# Changing a nanobody against a RelE/ParE family toxin

The target is a type II toxin-antitoxin system RelE/ParE family toxin from Acidimicrobiales.

Target sequence: MPTRSVRLRERAAADIDRAVDFYLAEADTEVALRFVDAVARAVGQISRSPQSGSLQFSYELEIPGLRVRPLARFPYLVFYVVVDDVVDVWRILHTRRDIPSAIGDQIGT

Starting nanobody, numbered sequentially along the chain: QVQLVESGGALVQPGGSLRLSCAASGFTSRIYSMRWYRQAPGKEREWVAGMFLFIGAPSYEDSVKGRFTISRDDARNTVYLQMNSLKPEDTAVYYCNVLADGNYWGQGTQVTVSS

Computed backbone of the complex, before any changes:
């Protein structure tokens, strides 16, 4: 199956930066590096298998096609939609966040 | 030896522009991200902008979005921060940060926005 182009919305890229700051402050550089590597691997996996992400939040939030994939070994979720041949990553959010509120500002509003 | 050298800091009037550069040298391992931080007198150092090299995605703190642009020269391992519409609250020492096999910081370059 051909890989898909992946684009991070600016808000998703900022989510990663805020998480890196958190791990640098609250843990150490090694943990922060593993987090970035986990994001890179998750993006790669989504690119190869975009349908593998759960539609769990699509139903709960009434956003058709919204998929979620957890990061390996980190409490973060990657939220994305697939439009044509492009994967559009909306957010990368901690599992304890107010997901409905955080996702709501991504819907063309 | 790993080195990060910032340059371009100056005194500028409100509404003005500056371009900062950060030259990275001596890295033998993969660079994951290059970022800009700033620290105003009496405040904590804060993240301003960043670029993840595995996807080429820039990101910005809300207060600088639309005014600052981060860019990279891959051939020279140099990152730039174009700062437009500068405000007095942008006054700070600006630091380059590289996340690679460790977390590396430059010495900083002073930006002062004052009439």
């Amino acid at each position: 199956m051909p890989t898909r182009s992946v684009r991070l919305r600016e808000r998703a890229a900022a989510d990663i930066d805020r998480a890196v700051d958190f791990y640098l402050a609250e843990a150490d550089t090694e943990v922060a590096l593993r987090f970035v590597d986990a994001v890179a691997r998750a993006v790669g996996q989504i690119s190869r298998s975009p349908q593998s992400g759960s539609l769990q939040f699509s139903y709960e939030l009434e956003i058709p096609g919204l998929r979620v994939r957890p990061l390996a070994r980190f409490p973060y979720l990657v939220f994305y939609v697939v439009v044509d041949d492009v994967v559009d990553v909306w957010r990368i959010l901690h599992t304890r966040r107010d997901i409905p509120s955080a996702i709501g500002d991504q819907i063309g509003t | 030896q790993v080195q990060l050298v910032e340059s371009g800091g100056a005194l500028v009037q409100p509404g003005g522009s500056l371009r900062l550069s950060c030259a990275a040298s001596g890295f033998t391992s993969r660079i994951y991200s290059m970022r800009w931080y700033r620290q105003a007198p009496g405040k904590e150092r804060e993240w301003v902008a960043g670029m993840f090299l595995f996807i080429g995605a820039p990101s910005y703190e809300d207060s600088v979005k639309g005014r600052f642009t981060i860019s990279r020269d891959d051939a020279r391992n140099t990152v730039y921060l174009q700062m437009n519409s500068l405000k007095p609250e942008d006054t700070a020492v600006y630091y380059c940060n590289v996340l690679a096999d460790g977390n590396y910081w430059g010495q900083g370059t002073q930006v002062t926005v004052s009439s």

Every structure and every shift in binding described here comes from computation, not measurement.

## CDR1 and the target's helical face

Is the R35→Y design worth synthesizing if the goal is tighter binding?

Prediction: No, it probably binds worse. In the starting nanobody, R35 of CDR1 rests against the target's V20. With tyrosine there, the complex cannot be modelled reliably. A rigid, neutral ring may be a poor substitute for a flexible, positive side chain near the target's acidic D17 and D21. R35 stays.

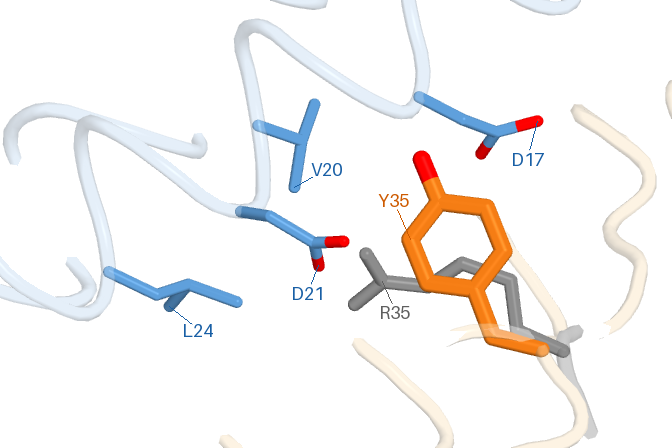
R35→Y laid onto the starting pose, with the old side chain gray, the new one orange and target residues D17, V20, D21 and L24 blue. In every panel, a dashed line is a polar contact in that particular model; the text follows the consensus of the predictions, so the two can differ.

## The CDR2 loop and its flanks

Would F52→L help or hurt the interaction with the target?

Prediction: It should help. The binder's F52 lies against target I16 and D17, whereas leucine touches A13 and I16. A smaller, branched hydrocarbon may fit this nonpolar patch more comfortably than a flat ring. This becomes the working design.

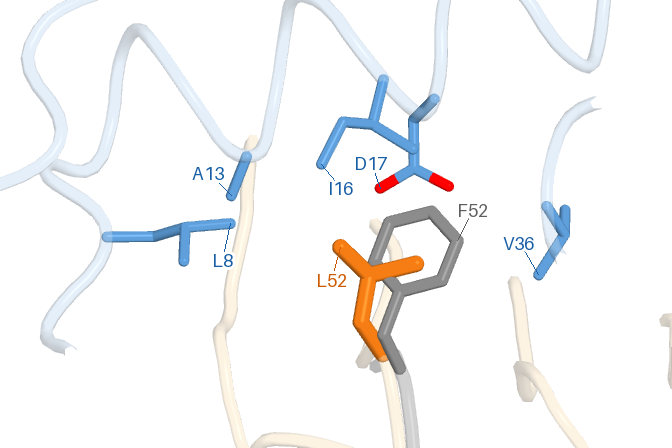
F52→L with target residues L8, A13, I16, D17 and V36.

How would you characterise the impact of P58→T on the bound state?

Prediction: The bound state is stabilised. Proline and threonine both only graze target E10 and A13, and the binder's A57 loses its contact with target L8, so the contacts do not explain the gain. Removing proline's backbone constraint may let CDR2 settle differently. T58 joins L52 in the working design.

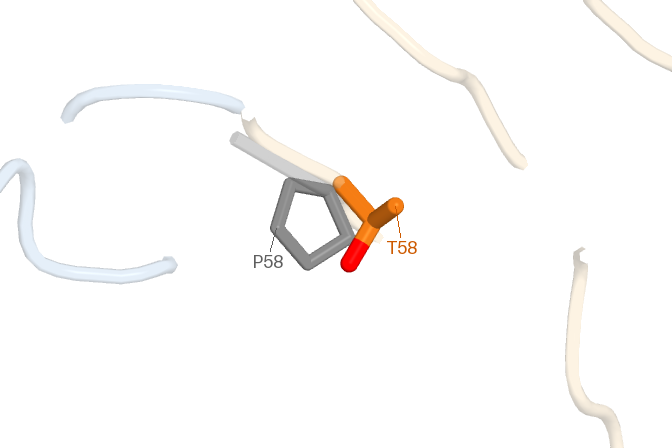
P58→T, with no target residue near enough to be drawn.

Tighter or looser binding after L52→T?

Prediction: Looser. In the working design, L52 sits against target A13, I16 and D17, while threonine merely brushes D17. The shorter, more polar side chain apparently leaves the nonpolar patch uncovered. L52 stays.

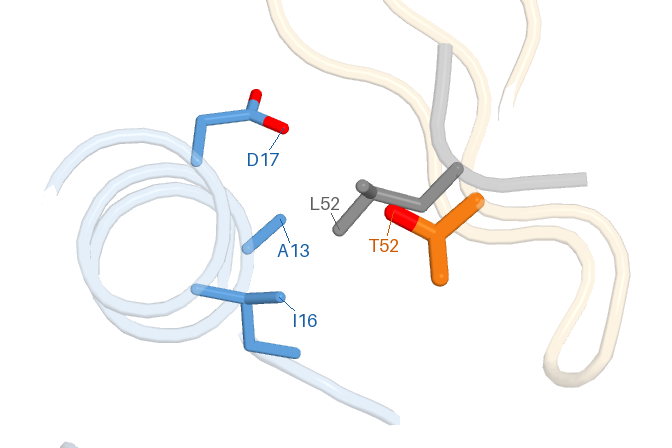
L52→T with target residues A13, I16 and D17.

Is A57→G worth making for tighter binding?

Prediction: Yes, likely worth it. This CDR2 position has only a glancing contact with target A13, as either alanine or glycine. The benefit may come from removing a methyl group in a tight spot, or from the extra backbone shapes open to glycine. G57 is carried into the working design.

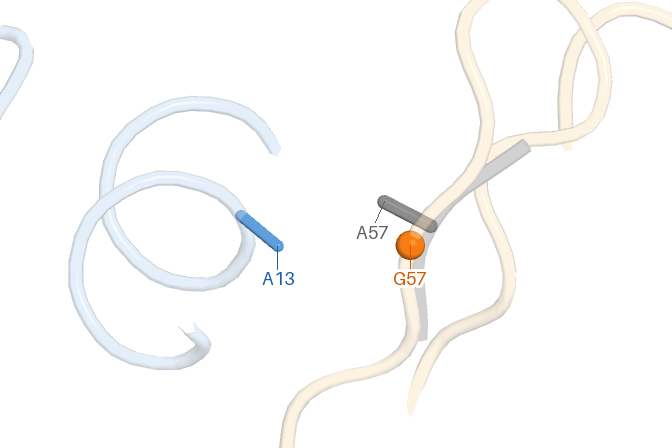
A57→G with target residue A13.

Would G50→E help or hurt the interaction?

Prediction: It should hurt badly. The binder's G50, at the start of CDR2, just reaches target D17. The glutamate design yields no dependable bound structure. It probably forces a side chain into a space with little room, and it also brings a negative charge toward an aspartate. G50 stays.

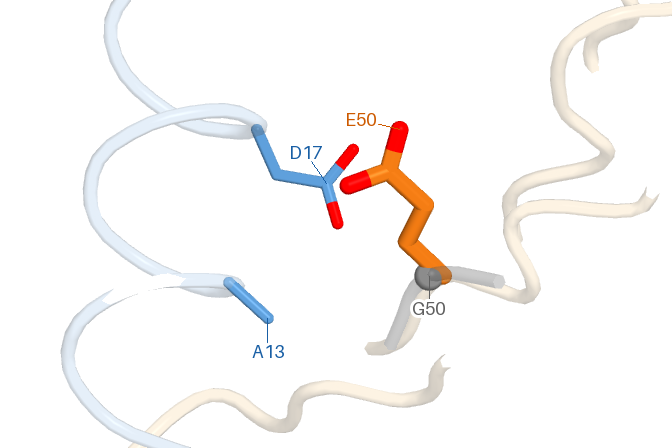
G50→E laid onto the working design's pose, with target residues A13 and D17.

What does S59→N do to the bound state?

Prediction: The bound state is destabilised. S59 of CDR2 touches target E10, A13 and A14 and hydrogen-bonds to D17. Asparagine keeps a hydrogen bond to D17 and adds one to the A13 backbone. However, it loses the E10 contact, and the backbone of the binder's Y60 loses its hydrogen bond to E10. The larger side chain may displace its neighbour, costing more than the new bond returns. S59 stays.

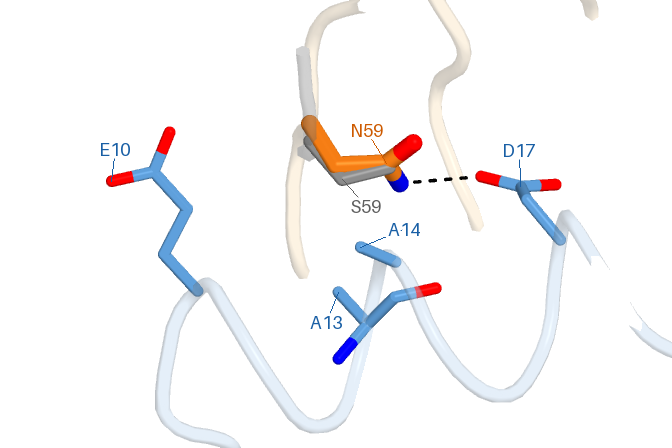
S59→N with target residues E10, A13, A14 and D17.

Tighter or looser binding after L52→R?

Prediction: Much looser. Arginine keeps leucine's contacts with target A13 and I16 and adds a salt bridge to D17. Yet the binder's R35 loses its own salt bridge to D17, and its F54 comes away from target V36 and V39, although its I55 picks up V39. The new arginine seems to compete for an already paired charge while disturbing the hydrophobic packing nearby. L52 stays.

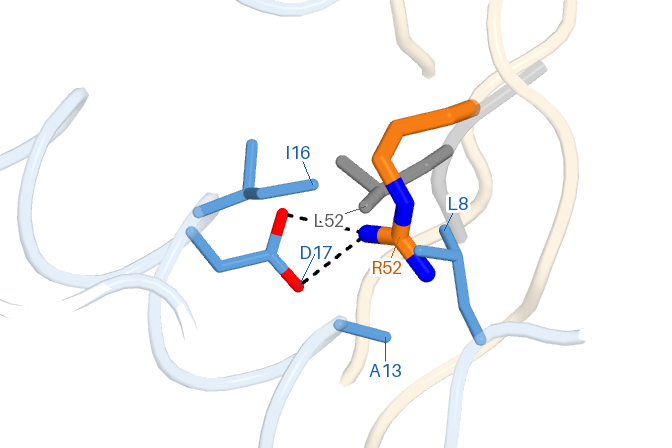
L52→R with target residues L8, A13, I16 and D17.

Is the F54→K design worth synthesizing for tighter binding?

Prediction: No, it probably binds far worse. F54 of CDR2 covers target V36, V39 and A40, an entirely nonpolar set of side chains. With lysine, no trustworthy binding arrangement emerges. Replacing the ring with a charged chain likely removes a hydrophobic anchor, and the target's nearby D37 does not appear to compensate. F54 stays.

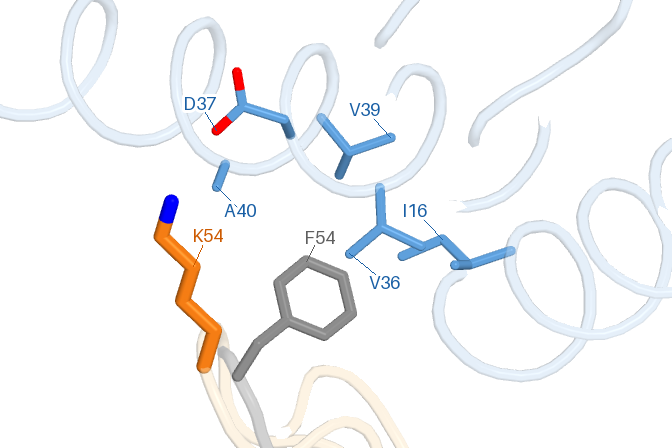
F54→K with target residues I16, V36, D37, V39 and A40.

Would G57→V help or hurt the interaction?

Prediction: It should hurt a great deal. Valine makes real contact with target A13, which glycine only skims, but the backbone hydrogen bond from the binder's Y60 to target E10 disappears. Glycine, alanine and valine fare progressively worse here, suggesting that bulk crowds the interface or restricts the loop. G57 stays.

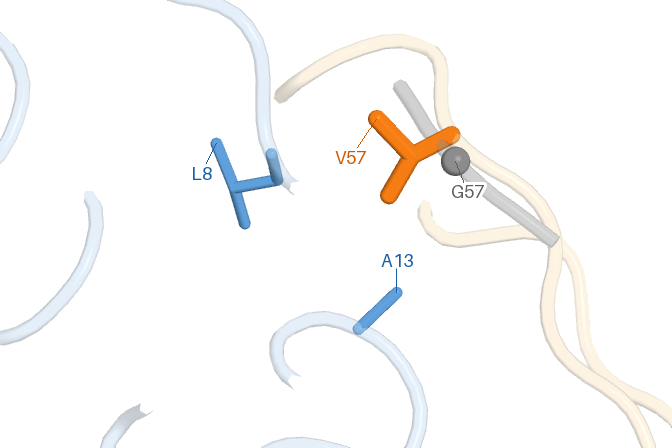
G57→V with target residues L8 and A13.

## CDR3

How would you characterise the impact of N103→S on the bound state?

Prediction: The bound state is essentially unaltered. The binder's N103 leans on target L24 and T29, and the shorter serine hardly reaches either. These contacts seem to contribute little, which is plausible for a polar side chain that forms no hydrogen bond to the target. The working design keeps N103.

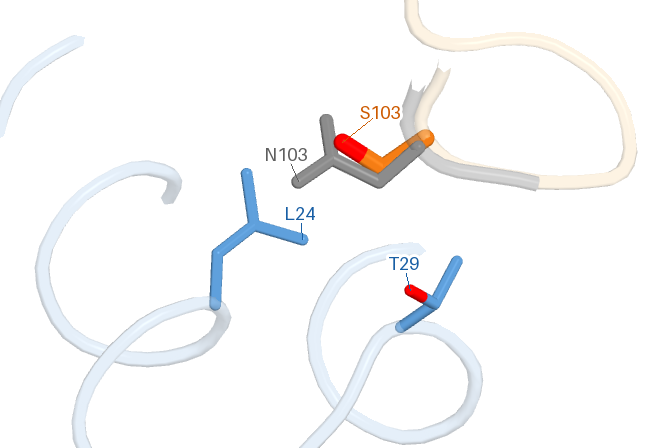
N103→S with target residues L24 and T29.

Tighter or looser binding after A100→S?

Prediction: Neither, really. Alanine and serine at this CDR3 position both make only a faint contact with target L33. The added hydroxyl finds no partner on the target and seems to disturb nothing. The working design keeps A100.

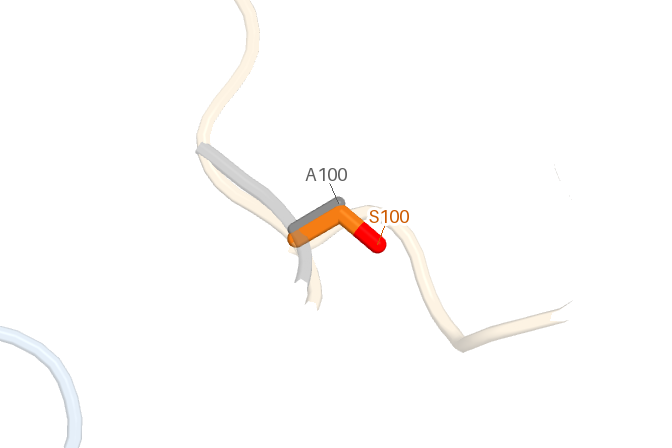
A100→S, with no target residue near enough to be drawn.

## CDR1 and CDR2 around the target's D17

Is G50→Y worth making for tighter binding?

Prediction: No, it probably binds much worse. Where the binder's glycine scarcely meets target D17, tyrosine presses against A13, A14 and D17 and hydrogen-bonds to the A14 backbone. Meanwhile, the binder's S59 loses its hydrogen bond to D17. Since glutamate also fares badly here, the likeliest common cause is a lack of space, with the new contacts reflecting crowding. G50 stays.

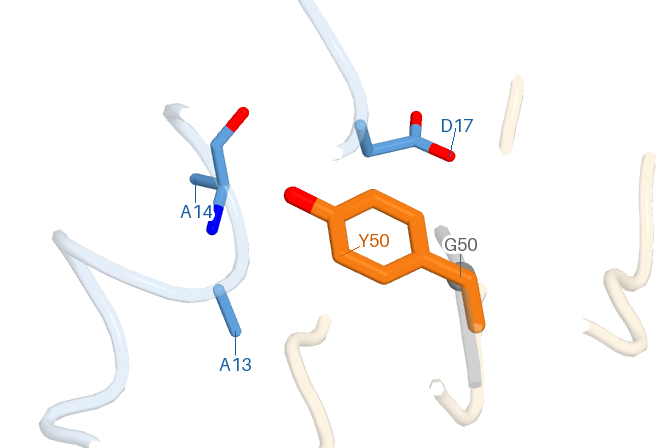
G50→Y with target residues A13, A14 and D17.

Would S33→I help or hurt the interaction?

Prediction: It should help greatly. S33 of CDR1 has no consistent contact with the target, while isoleucine reaches target V20, pairing two hydrophobic side chains. The surroundings adjust too. The binder's R35 gives up a salt bridge to target D21, settles against D17 and comes near the like-charged R18. The binder's W47 gains contact with target R18, and its S59 loses the hydrogen bond to D17. Covering V20 plausibly outweighs the polar losses. I33 enters the working design, alongside L52, G57 and T58.

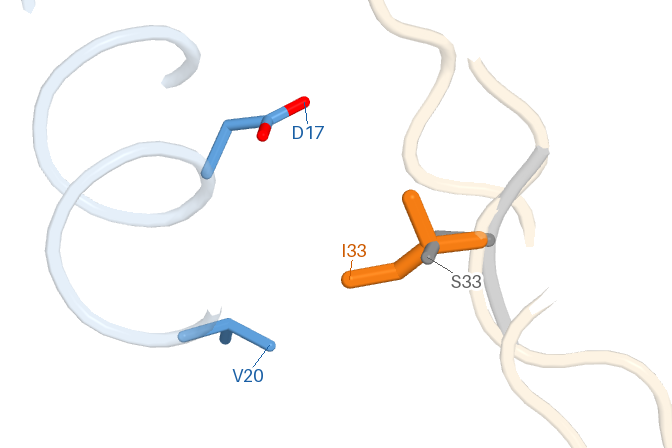
S33→I with target residues D17 and V20.

What does L52→A do to the bound state?

Prediction: The bound state is destabilised. Leucine touches target A13, I16 and D17, but alanine holds no lasting contact. The binder's R35 regains its salt bridge to target D21 and moves away from R18, while losing a hydrogen bond to the D17 backbone. The binder's S59 bonds to D17 again, and its W47 leaves R18. As with threonine, the side chain seems too short, and the restored polar bonds do not make up for it. L52 stays.

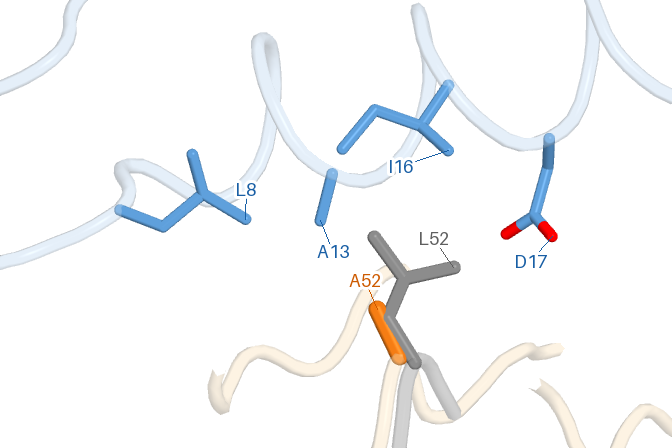
L52→A with target residues L8, A13, I16 and D17.

Tighter or looser binding after F54→Y?

Prediction: Looser. The binder's F54 now contacts target I16, V36, V39 and A40, of which tyrosine keeps only V36 and A40. The binder's I55 shifts onto I16, V36 and V39 and off V43, and its L52 loses contact with target D17. The hydroxyl probably keeps the ring from seating fully in this nonpolar site, a milder version of the mismatch with lysine. F54 stays.

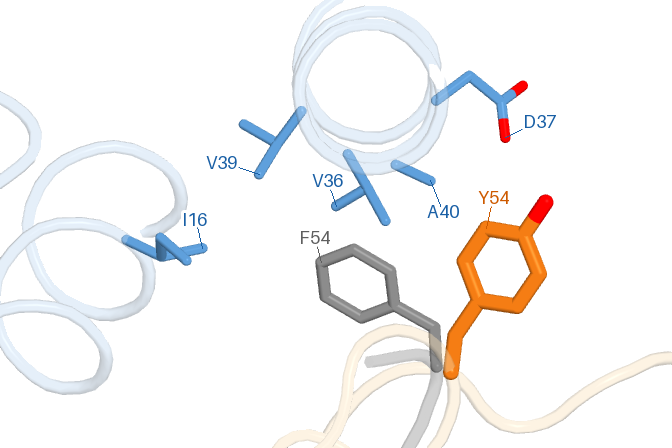
F54→Y with target residues I16, V36, D37, V39 and A40.

Is the I33→T design worth synthesizing for tighter binding?

Prediction: No, it probably binds worse. Threonine is branched like isoleucine, but it is shorter and polar, and it loses the contact with target V20. The binder's R35 and Y37 gain contact with target D21, R35 moves away from R18, and the binder's S59 recovers its hydrogen bond to D17 as L52 leaves that residue. With neither serine nor threonine reaching V20, hydrophobic reach appears to be what matters. I33 stays.

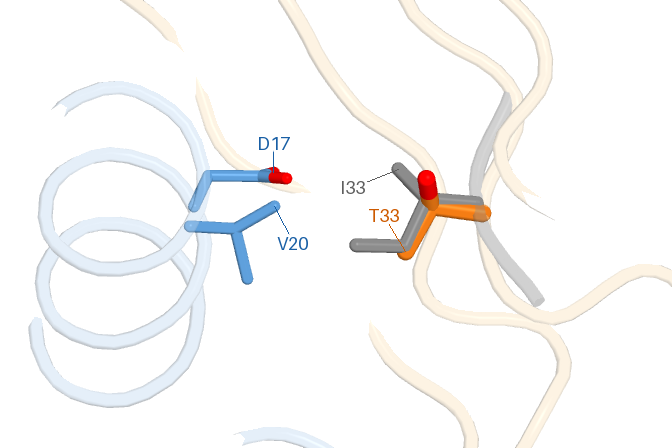
I33→T with target residues D17 and V20.

Would R35→Y help or hurt the interaction in the current working design?

Prediction: It should hurt severely. The binder's R35 now lies along target D17, forming a salt bridge to its side chain and a hydrogen bond to its backbone. As in the starting nanobody, tyrosine gives no reliable model of the complex. It would remove the repulsion from target R18, but it cannot form the salt bridge, which appears to matter more. R35 stays.

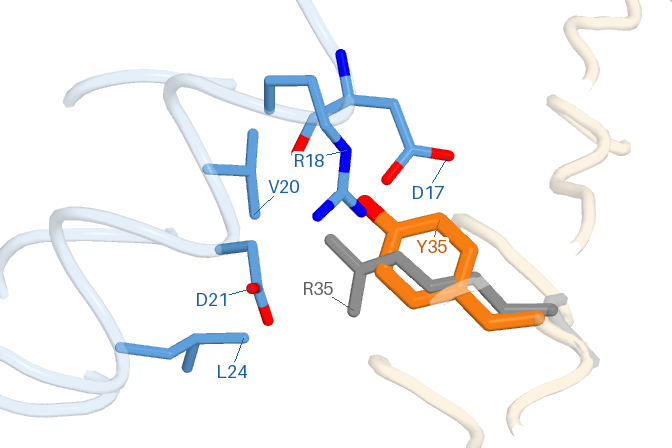
R35→Y laid onto the working design's pose, with target residues D17, R18, V20, D21 and L24.

## The whole interface

The best design carries S33→I, F52→L, A57→G and P58→T. It is predicted to bind far better than the starting nanobody, and its interface is modelled with confidence.

Final sequence: QVQLVESGGALVQPGGSLRLSCAASGFTSRIYIMRWYRQAPGKEREWVAGMLLFIGGTSYEDSVKGRFTISRDDARNTVYLQMNSLKPEDTAVYYCNVLADGNYWGQGTQVTVSS

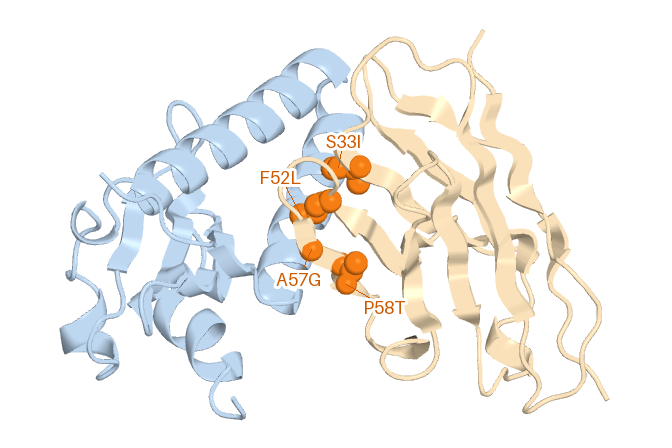
The final complex, with the target pale blue, the binder pale orange and the side chains that differ from the start shown as orange spheres.

The predictions favor a binder that covers the nonpolar faces of the target's helices with well-sized hydrophobic side chains. Binder position 33 does best with isoleucine reaching target V20. Position 52 prefers leucine against target A13 and I16, over shorter, aromatic or charged alternatives. Position 54 prefers phenylalanine against target I16, V36, V39 and A40, without an added hydroxyl or a charge.

Beside this patch, the predictions favor arginine at binder position 35, paired with target D17. They also favor small residues where CDR2 approaches the target: glycine at 50 and 57, and serine over asparagine at 59. Threonine does better than proline at 58, for reasons the contacts leave unclear.

Other contacts in the final model are not tested by direct changes. Binder Y32 and L99 meet target L33, binder I55 meets target L8 and V43, and binder W47 meets target D17 and R18. Binder Y37 hydrogen-bonds to target D21, while the binder's Y60 backbone and K65 hold target E10. Serine at CDR3 position 100 or 103 makes little predicted difference.

The predictions argue against bulk at binder positions 50 and 57, polar groups at 33, 52 and 54, and trading R35 for tyrosine. A new hydrogen bond or salt bridge is not expected to pay off here when it displaces the interactions around it.